# Tuning a minibinder against a Fusarium inhibitor I9 domain

The target is an inhibitor I9 domain-containing protein from Fusarium, and the sequence shown may be just one domain of it. The binder is an 87-residue minibinder.

Target sequence: MACQAPLLNDDLPSKDRVKDSYIVYLRPGYSLDDHANAIQGGLESHIDHVYSFIKEKVVYVAVSVDKTLLAAIRADPKVEKVEVQGSVNPAAA

Starting binder: GLVLERQITFFQKLPLSEADAFERLLARRLERRGYVFVSEEVDAEEGIKTRRFAKPDGRGFVTAVYEYDEATGRVAPYIQETLLRPQ

Here is the predicted structure of the unmutated complex.
Amino acid sequence: MACQAPLLNDDLPSKDRVKDSYIVYLRPGYSLDDHANAIQGGLESHIDHVYSFIKEKVVYVAVSVDKTLLAAIRADPKVEKVEVQGSVNPAAA
Amino acid sequence: GLVLERQITFFQKLPLSEADAFERLLARRLERRGYVFVSEEVDAEEGIKTRRFAKPDGRGFVTAVYEYDEATGRVAPYIQETLLRPQ
Repeated sequence: MACQAPLLNDDLPSKDRVKDSYIVYLRPGYSLDDHANAIQGGLESHIDHVYSFIKEKVVYVAVSVDKTLLAAIRADPKVEKVEVQGSVNPAAA
Repeated sequence: GLVLERQITFFQKLPLSEADAFERLLARRLERRGYVFVSEEVDAEEGIKTRRFAKPDGRGFVTAVYEYDEATGRVAPYIQETLLRPQ
């Protein structure tokens, strides 16, 4: 019964990902406000950034996301996909 | 042909004062991984700079989109690496 949006790159090792941080892609036409209402639980305080250059759909960065919130995000049927945030290290090796 | 192996997205908000240093360090890291700079496009009206890198064998691409927010003095890089493998 429970259909969940795909979670991409969950297999990345901890050194290559930012802990508890995800990039969430909403289906075209679905607003961030409607998404936040569907979750019913304080999503707004977890939104770190909303990308303005992506015009076709809402894409946002979520931080401090625990298992319960992640499950709630992924359970929204109008979430297209969720991606683990890759870790950027500009101090190059 | 080539098929998608993995696509990874990186995000980091930075003060505007750190943007040039970040761009240089990212470019140097990508060069060490075999990438070559391809292009830079600036949309000053939207406050966006897009930088693209590619591996010569066509098996990797990086797009780095920098959203500049003058009102807050920040930039928000959106960096996506695409890796391809032979079918």

The target's site spans strand residues such as I23, Y25, D48, H49, V61 and E83, the loop from Y51 to K55, the stretch from Q85 to P90, and N9, D11 and L12 near the N-terminus.

All structures and binding outcomes here are computed estimates, and none has been measured. Mutations are always in the binder. Each mutant is made from the running best, initially the starting design, and compared with it.

## T9->E/F11->S

In the binder's first strand, T9 contacts target I23 and hydrogen-bonds to E83 and G86. F11 rests against target H49, Y51, V61 and Q85. Does this pair improve binding?

Prediction: No, it binds worse. The pose changes, and neither new residue holds a steady contact. Losing the aromatic ring and putting an acid near target E83 could both contribute.

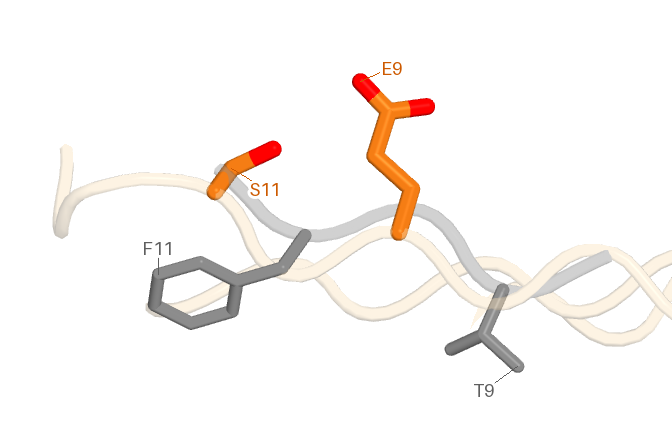
F11->S and T9->E with the old binder overlaid on the new pose, old side chains gray and new ones orange; target residues, blue in the close-ups, are too distant to appear here. In every panel, a dashed line is a polar contact in that particular model; the description keeps to bonds found in a majority of the models.

## L25->K/Q80->Y

Binder L25, in the first helix, lies against target P90, while Q80 in the fifth strand grazes target Y25. Is this mutant better, worse or equivalent?

Prediction: A worse binder, in a different pose. K25 only brushes target V88, and Y80 finds no lasting partner. Lysine may suit the nonpolar proline poorly, but either mutation could be responsible.

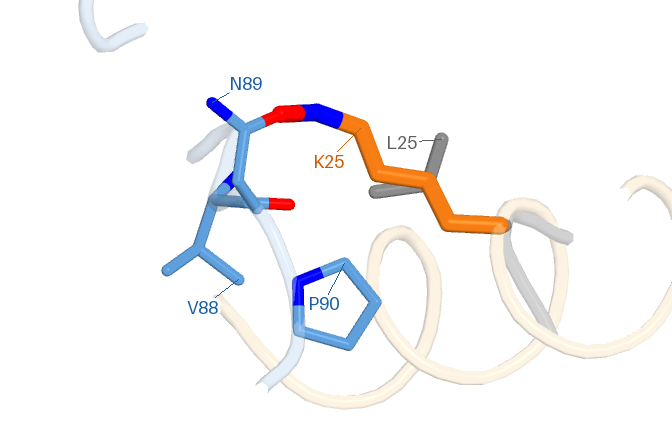
L25->K near target V88, N89 and P90, with the old binder overlaid on the new pose.

## F11->L/L25->I

Binder F11 sits among target H49, Y51, V61 and Q85, and L25 meets P90. Which binds more strongly, this mutant or the running best?

Prediction: Neither; they look equivalent. L11 keeps target Y51, V61 and Q85 and trades H49 for I23, while I25 slips off P90. An aliphatic side chain apparently can stand in for the ring.

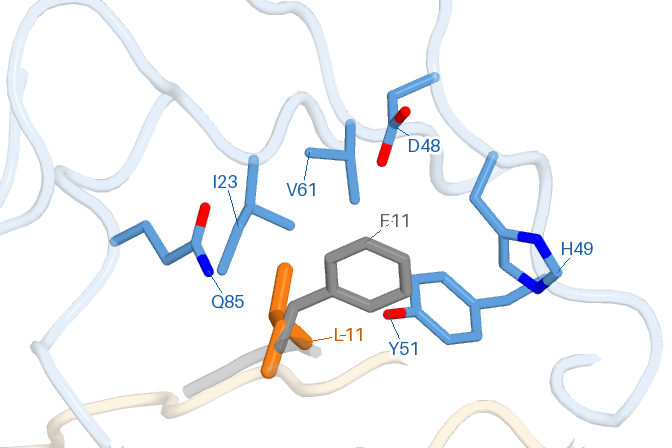
F11->L among target I23, D48, H49, Y51, V61 and Q85.

## R32->Y

Binder R32, in the first helix, touches the target's last residue, A93, and hydrogen-bonds to its backbone. Does tyrosine strengthen, weaken or preserve binding?

Prediction: Preserves it, by this estimate. Y32 has no steady contact, which suggests that holding the chain end is worth little.

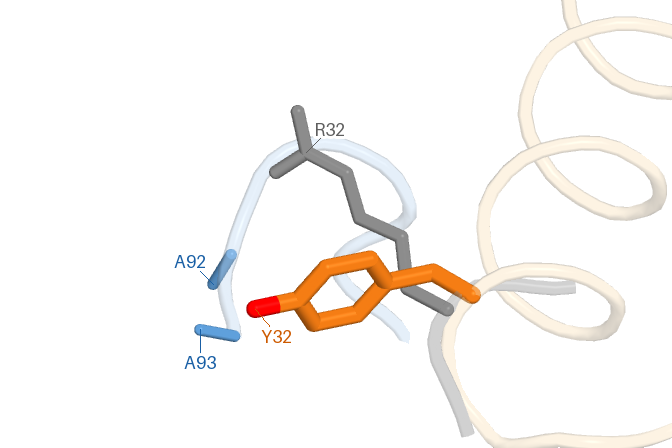
R32->Y beside target A92 and A93.

## I8->H/Q12->I

In the first strand, binder I8 leans on target L12, and Q12 skims V88. Does this pair reduce binding?

Prediction: Yes, it reduces it. H8 only grazes target N9, L12 and E83, and binder I12 has no stable contact. The binder's helix also loses contacts with target V88, N89 and A93, so the cost may be spread beyond the mutated positions.

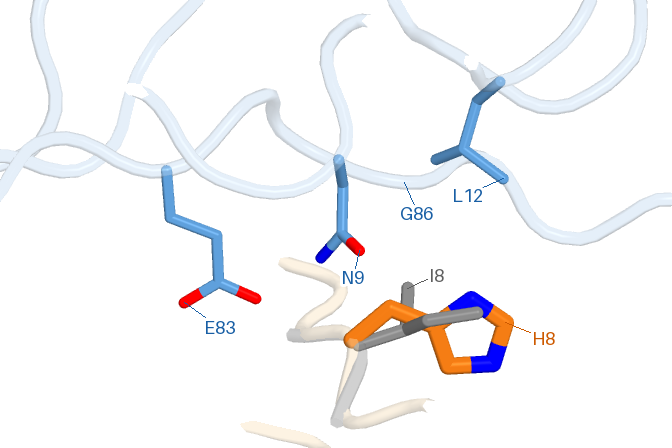
I8->H near target N9, L12, E83 and G86.

## K13->R/L25->I

Binder K13, in the first strand, forms a salt bridge with target D48 and hydrogen-bonds to its backbone. L25 touches target P90. Does this pair make the binder bind better?

Prediction: No, binding stays about the same. R13 repeats both interactions, and this time I25 stays on P90. Either positive side chain seems to suit the aspartate.

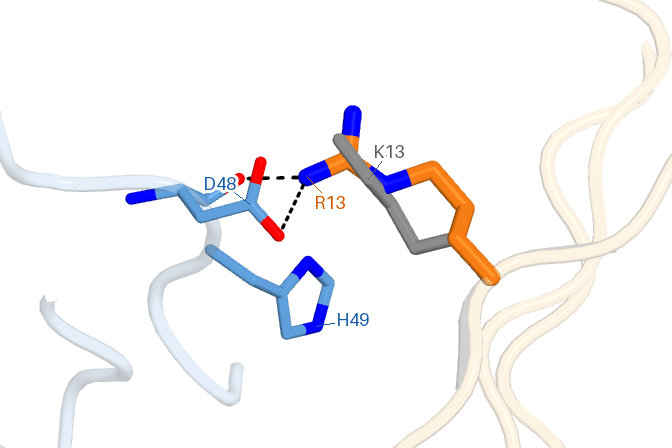
K13->R beside target D48 and H49.

## E67->S/I79->L

Binder E67, in the fourth strand, nestles against target S52 and F53, hydrogen-bonding to both backbones and to the serine side chain. I79, in the fifth strand, has no steady contact. Better, worse or equivalent?

Prediction: A worse binder. S67 merely rests on target Y51, L79 stays uninvolved, and contacts shift elsewhere. Serine is probably too short to make glutamate's hydrogen bonds, although its effect is not isolated.

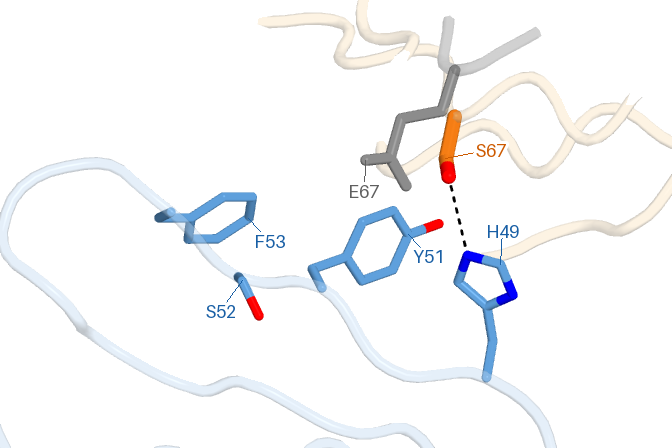
E67->S near target H49, Y51, S52 and F53.

## E46->A

Binder E46 sits in a loop and forms a salt bridge with target K55. How does alanine rank against the running best?

Prediction: They look equivalent, though A46 makes no lasting contact. A salt bridge between loops may add little because water competes for both charges.

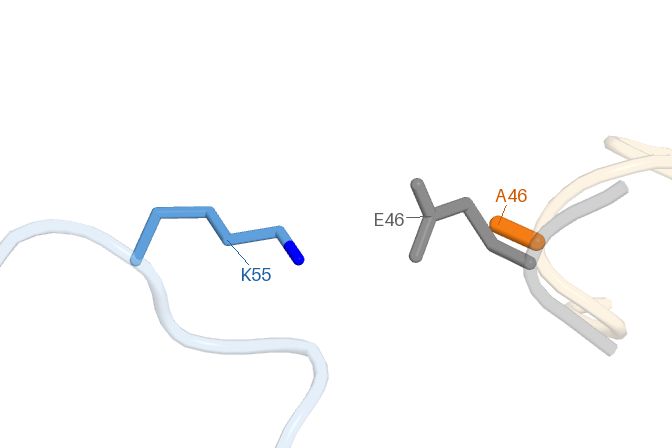
E46->A near target K55.

## Q80->K

Binder Q80 makes only glancing contact with target Y25. What is the best estimate for lysine here?

Prediction: Binding is preserved. K80 gains a salt bridge with target E83, while binder R32 stops resting on A93. An extra charge pair evidently need not bring a gain.

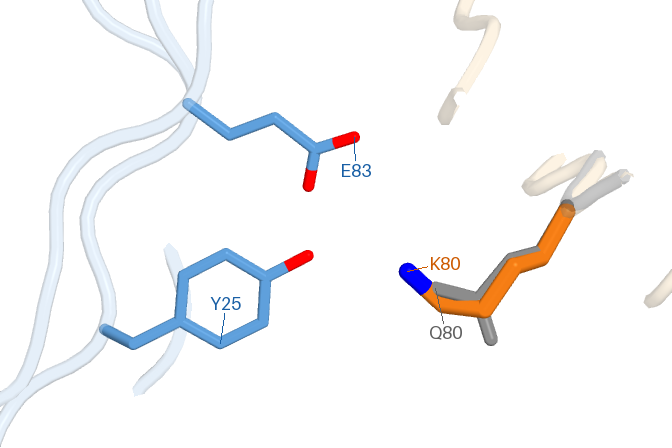
Q80->K near target Y25 and E83.

## R32->E

Binder R32 contacts target A93. Does reversing its charge reduce binding?

Prediction: No, binding holds. E32 loses the contact, as tyrosine did, reinforcing the inference that this position is dispensable.

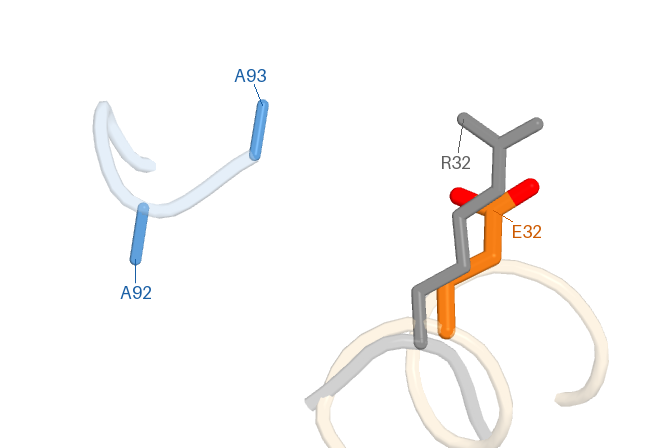
R32->E beside target A92 and A93.

## I8->V/I48->M

Binder I8 touches target L12, and I48, in the third strand, touches target F53. Do these nonpolar swaps improve binding?

Prediction: No, it stays about the same. M48 still covers F53, while V8 only brushes L12 and nearby target residues. Since this looser contact is tolerated, loosening at L12 alone probably does not explain the I8->H/Q12->I result.

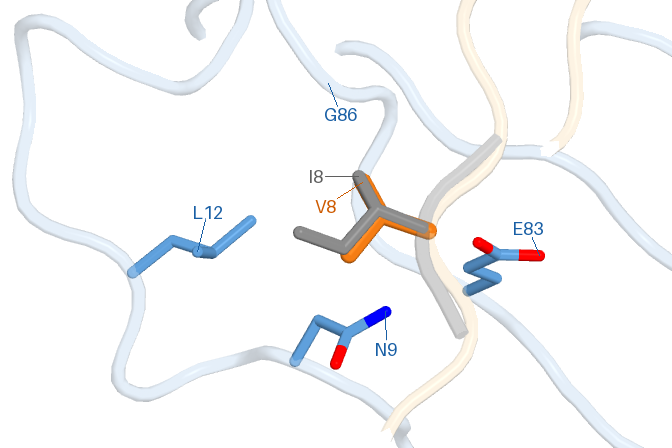
I8->V near target N9, L12, E83 and G86.

## F11->H

Binder F11 fills the space among target H49, Y51, V61 and Q85. Is histidine better, worse or equivalent?

Prediction: A better binder, and the new running best. H11 keeps that packing and adds hydrogen bonds to target D48 and Y51, although the binder's helix lets go of N89 and A93. A flat ring with polar nitrogens likely suits a pocket that is partly nonpolar and partly polar.

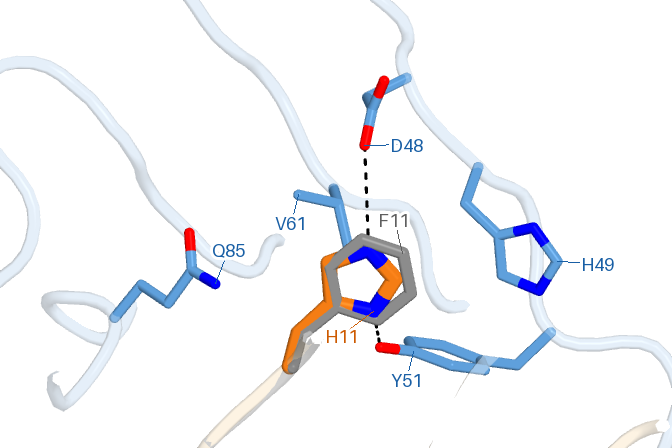
F11->H among target D48, H49, Y51, V61 and Q85.

## H11->D

Binder H11 now both fills that pocket and hydrogen-bonds to target D48 and Y51. Which binds more strongly, the aspartate mutant or the running best?

Prediction: The running best, by a wide margin. The pose changes, and binder D11 holds no steady contact. Aspartate offers little packing surface and is probably repelled by target D48.

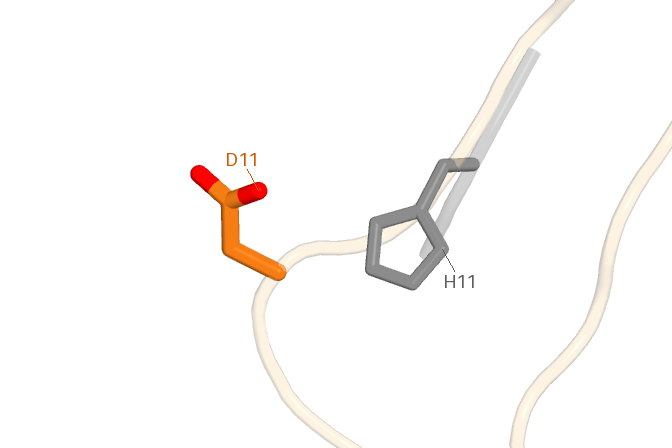
H11->D with the old binder overlaid on the new pose and no target residue close enough to draw.

## R74->F/P77->L

Both positions lie in the binder's fifth strand. R74 has no stable contact, and P77 grazes target Y51. Does the pair strengthen, weaken or preserve binding?

Prediction: Strengthens it, by this estimate, so both mutations join the running best. The L77 backbone hydrogen-bonds to target Y51, binder R29 settles on P90, and F74 has no steady partner. Replacing proline frees a backbone NH and may regularize the strand, but the credit cannot be divided between the mutations.

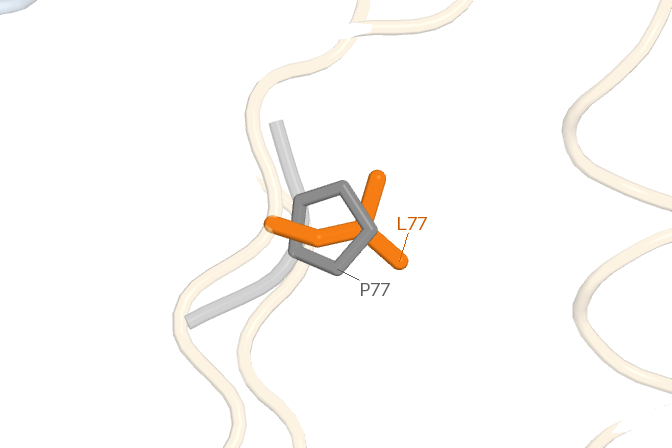
P77->L, with no target residue close enough to draw.

## Y78->W

Binder Y78, also in the fifth strand, lies against target Y51 and F53 and hydrogen-bonds to Y25. Does tryptophan reduce binding?

Prediction: Yes, it reduces it. W78 keeps the aromatic packing but loses the hydrogen bond, and binder R29 leaves P90. The tyrosine hydroxyl probably matters, though the larger ring may also fit less well.

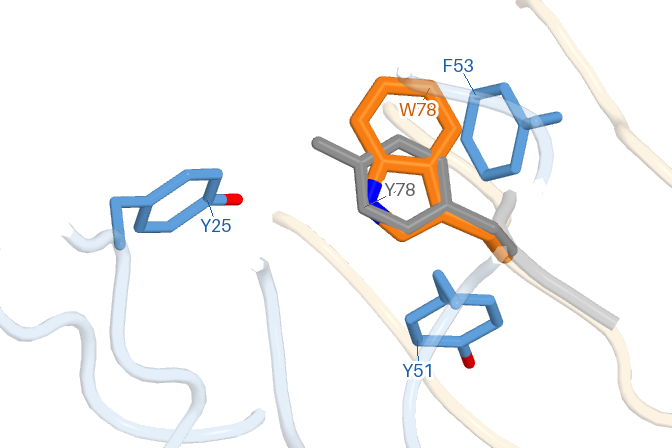
Y78->W near target Y25, Y51 and F53.

## Q7->M/V65->L

Binder Q7, in the first strand, hydrogen-bonds through its backbone to target N9. V65, in the fourth, touches target F53. Does this pair improve binding?

Prediction: No, it binds worse. Both contacts survive, but binder E67 loses its packing on S52 and its bond to the F53 backbone. The larger leucine may crowd that loop, though methionine's part is unresolved.

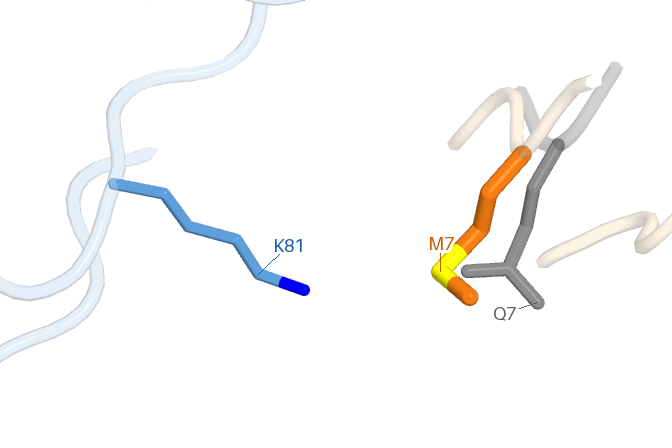
Q7->M near target K81.

## E67->W

In the running best, binder E67 hydrogen-bonds to target H49, S52 and the backbone of S52 and F53, while lying against Y51, S52 and F53. Is tryptophan better, worse or equivalent?

Prediction: A far worse binder. W67 still touches the loop but makes none of those hydrogen bonds, and binder I48 and V65 lose F53. Bulk apparently cannot replace a carboxylate that accepts hydrogen bonds from the loop.

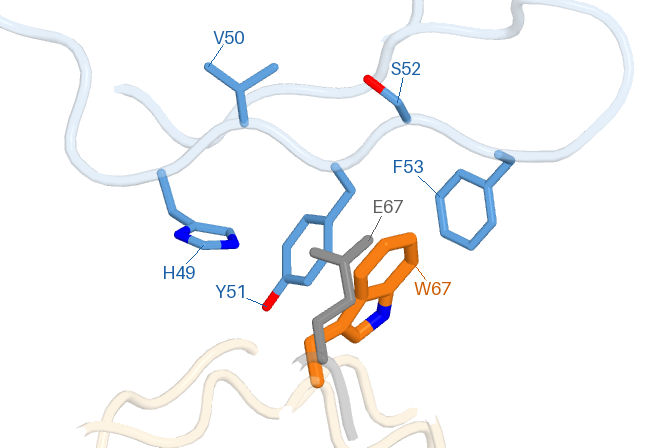
E67->W near target H49, V50, Y51, S52 and F53.

## H11->T/E67->Q

Binder H11 hydrogen-bonds to target D48 and Y51, and E67 grips H49, S52 and F53. How does this mutant rank against the running best?

Prediction: The running best binds more strongly. T11 stays in the pocket and bonds to target Q85, but loses the bonds to D48 and Y51. Q67 keeps S52 and gains the V50 backbone, but gives up H49 and F53. Polarity alone seems insufficient, though either mutation could carry the cost.

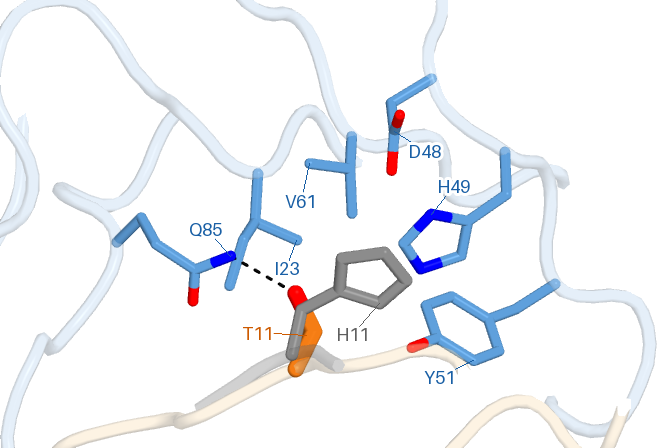
H11->T among target I23, D48, H49, Y51, V61 and Q85.

## F10->Y/R29->L

Binder F10, in the first strand, covers target G86 and V88. R29, in the first helix, runs along target P90, A91 and A93 and hydrogen-bonds to the A91 backbone. Does this pair strengthen, weaken or preserve binding?

Prediction: Strengthens it, by this estimate, and both mutations are kept. Y10 also touches target S87, L29 contacts only P90, and binder I8 regains L12. Leucine may suit the nonpolar proline and tyrosine the polar serine, but neither mutation is tested alone.

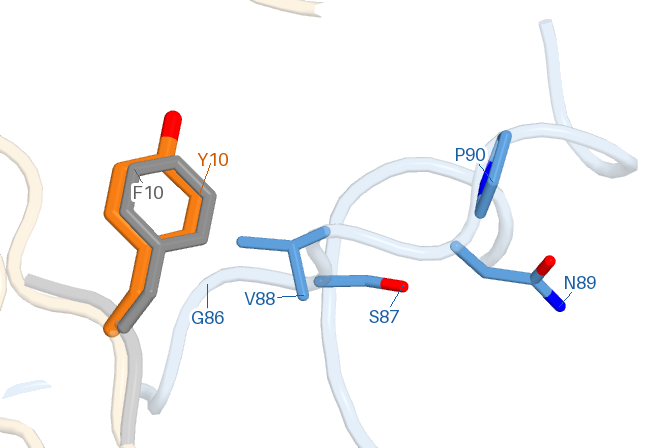
F10->Y along target G86, S87, V88, N89 and P90.

## The resulting design

The best design overall carries F10->Y/F11->H/R29->L/R74->F/P77->L. It is predicted to bind far better than the starting design, and its interface is modelled with confidence.

Final binder: GLVLERQITYHQKLPLSEADAFERLLARLLERRGYVFVSEEVDAEEGIKTRRFAKPDGRGFVTAVYEYDEATGFVALYIQETLLRPQ

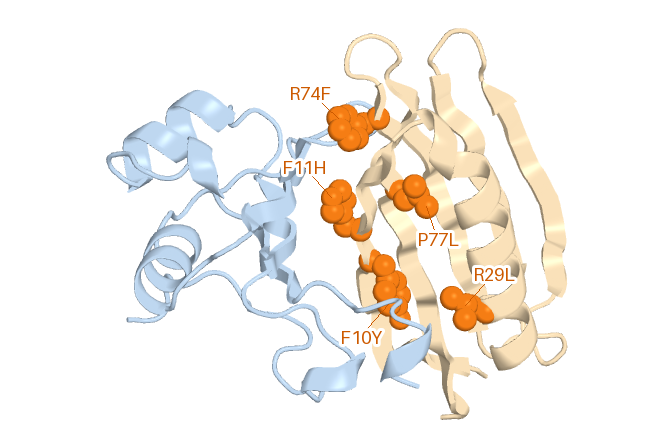
The final complex, with the target pale blue, the binder pale orange and the side chains that differ from the start as orange spheres.

## What this target wants from a binder

The predictions favor a first strand running along target E83 to V88, with binder T9 hydrogen-bonding to E83 and G86 and an aromatic ring at position 10. Binder position 11 does best with histidine, which fills the pocket while bonding to target D48 and Y51. Phenylalanine and leucine are workable there, aspartate is strongly disfavored, and serine and threonine appear only in poorer double mutants.

Around target Y51 to F53, the predictions favor glutamate at binder position 67 and tyrosine at 78, both able to pack and hydrogen-bond. Tryptophan is best avoided at either. Nonpolar side chains at binder 48 and 65 cover F53, though enlarging 65 may be costly.

The favored design also has leucine at binder 29 against target P90, and leucine in place of proline at 77, each introduced with a partner mutation. Binder position 13 accepts lysine or arginine. Salt bridges from binder 46 or 80, and contacts from 32 to the target's tail, make little predicted difference.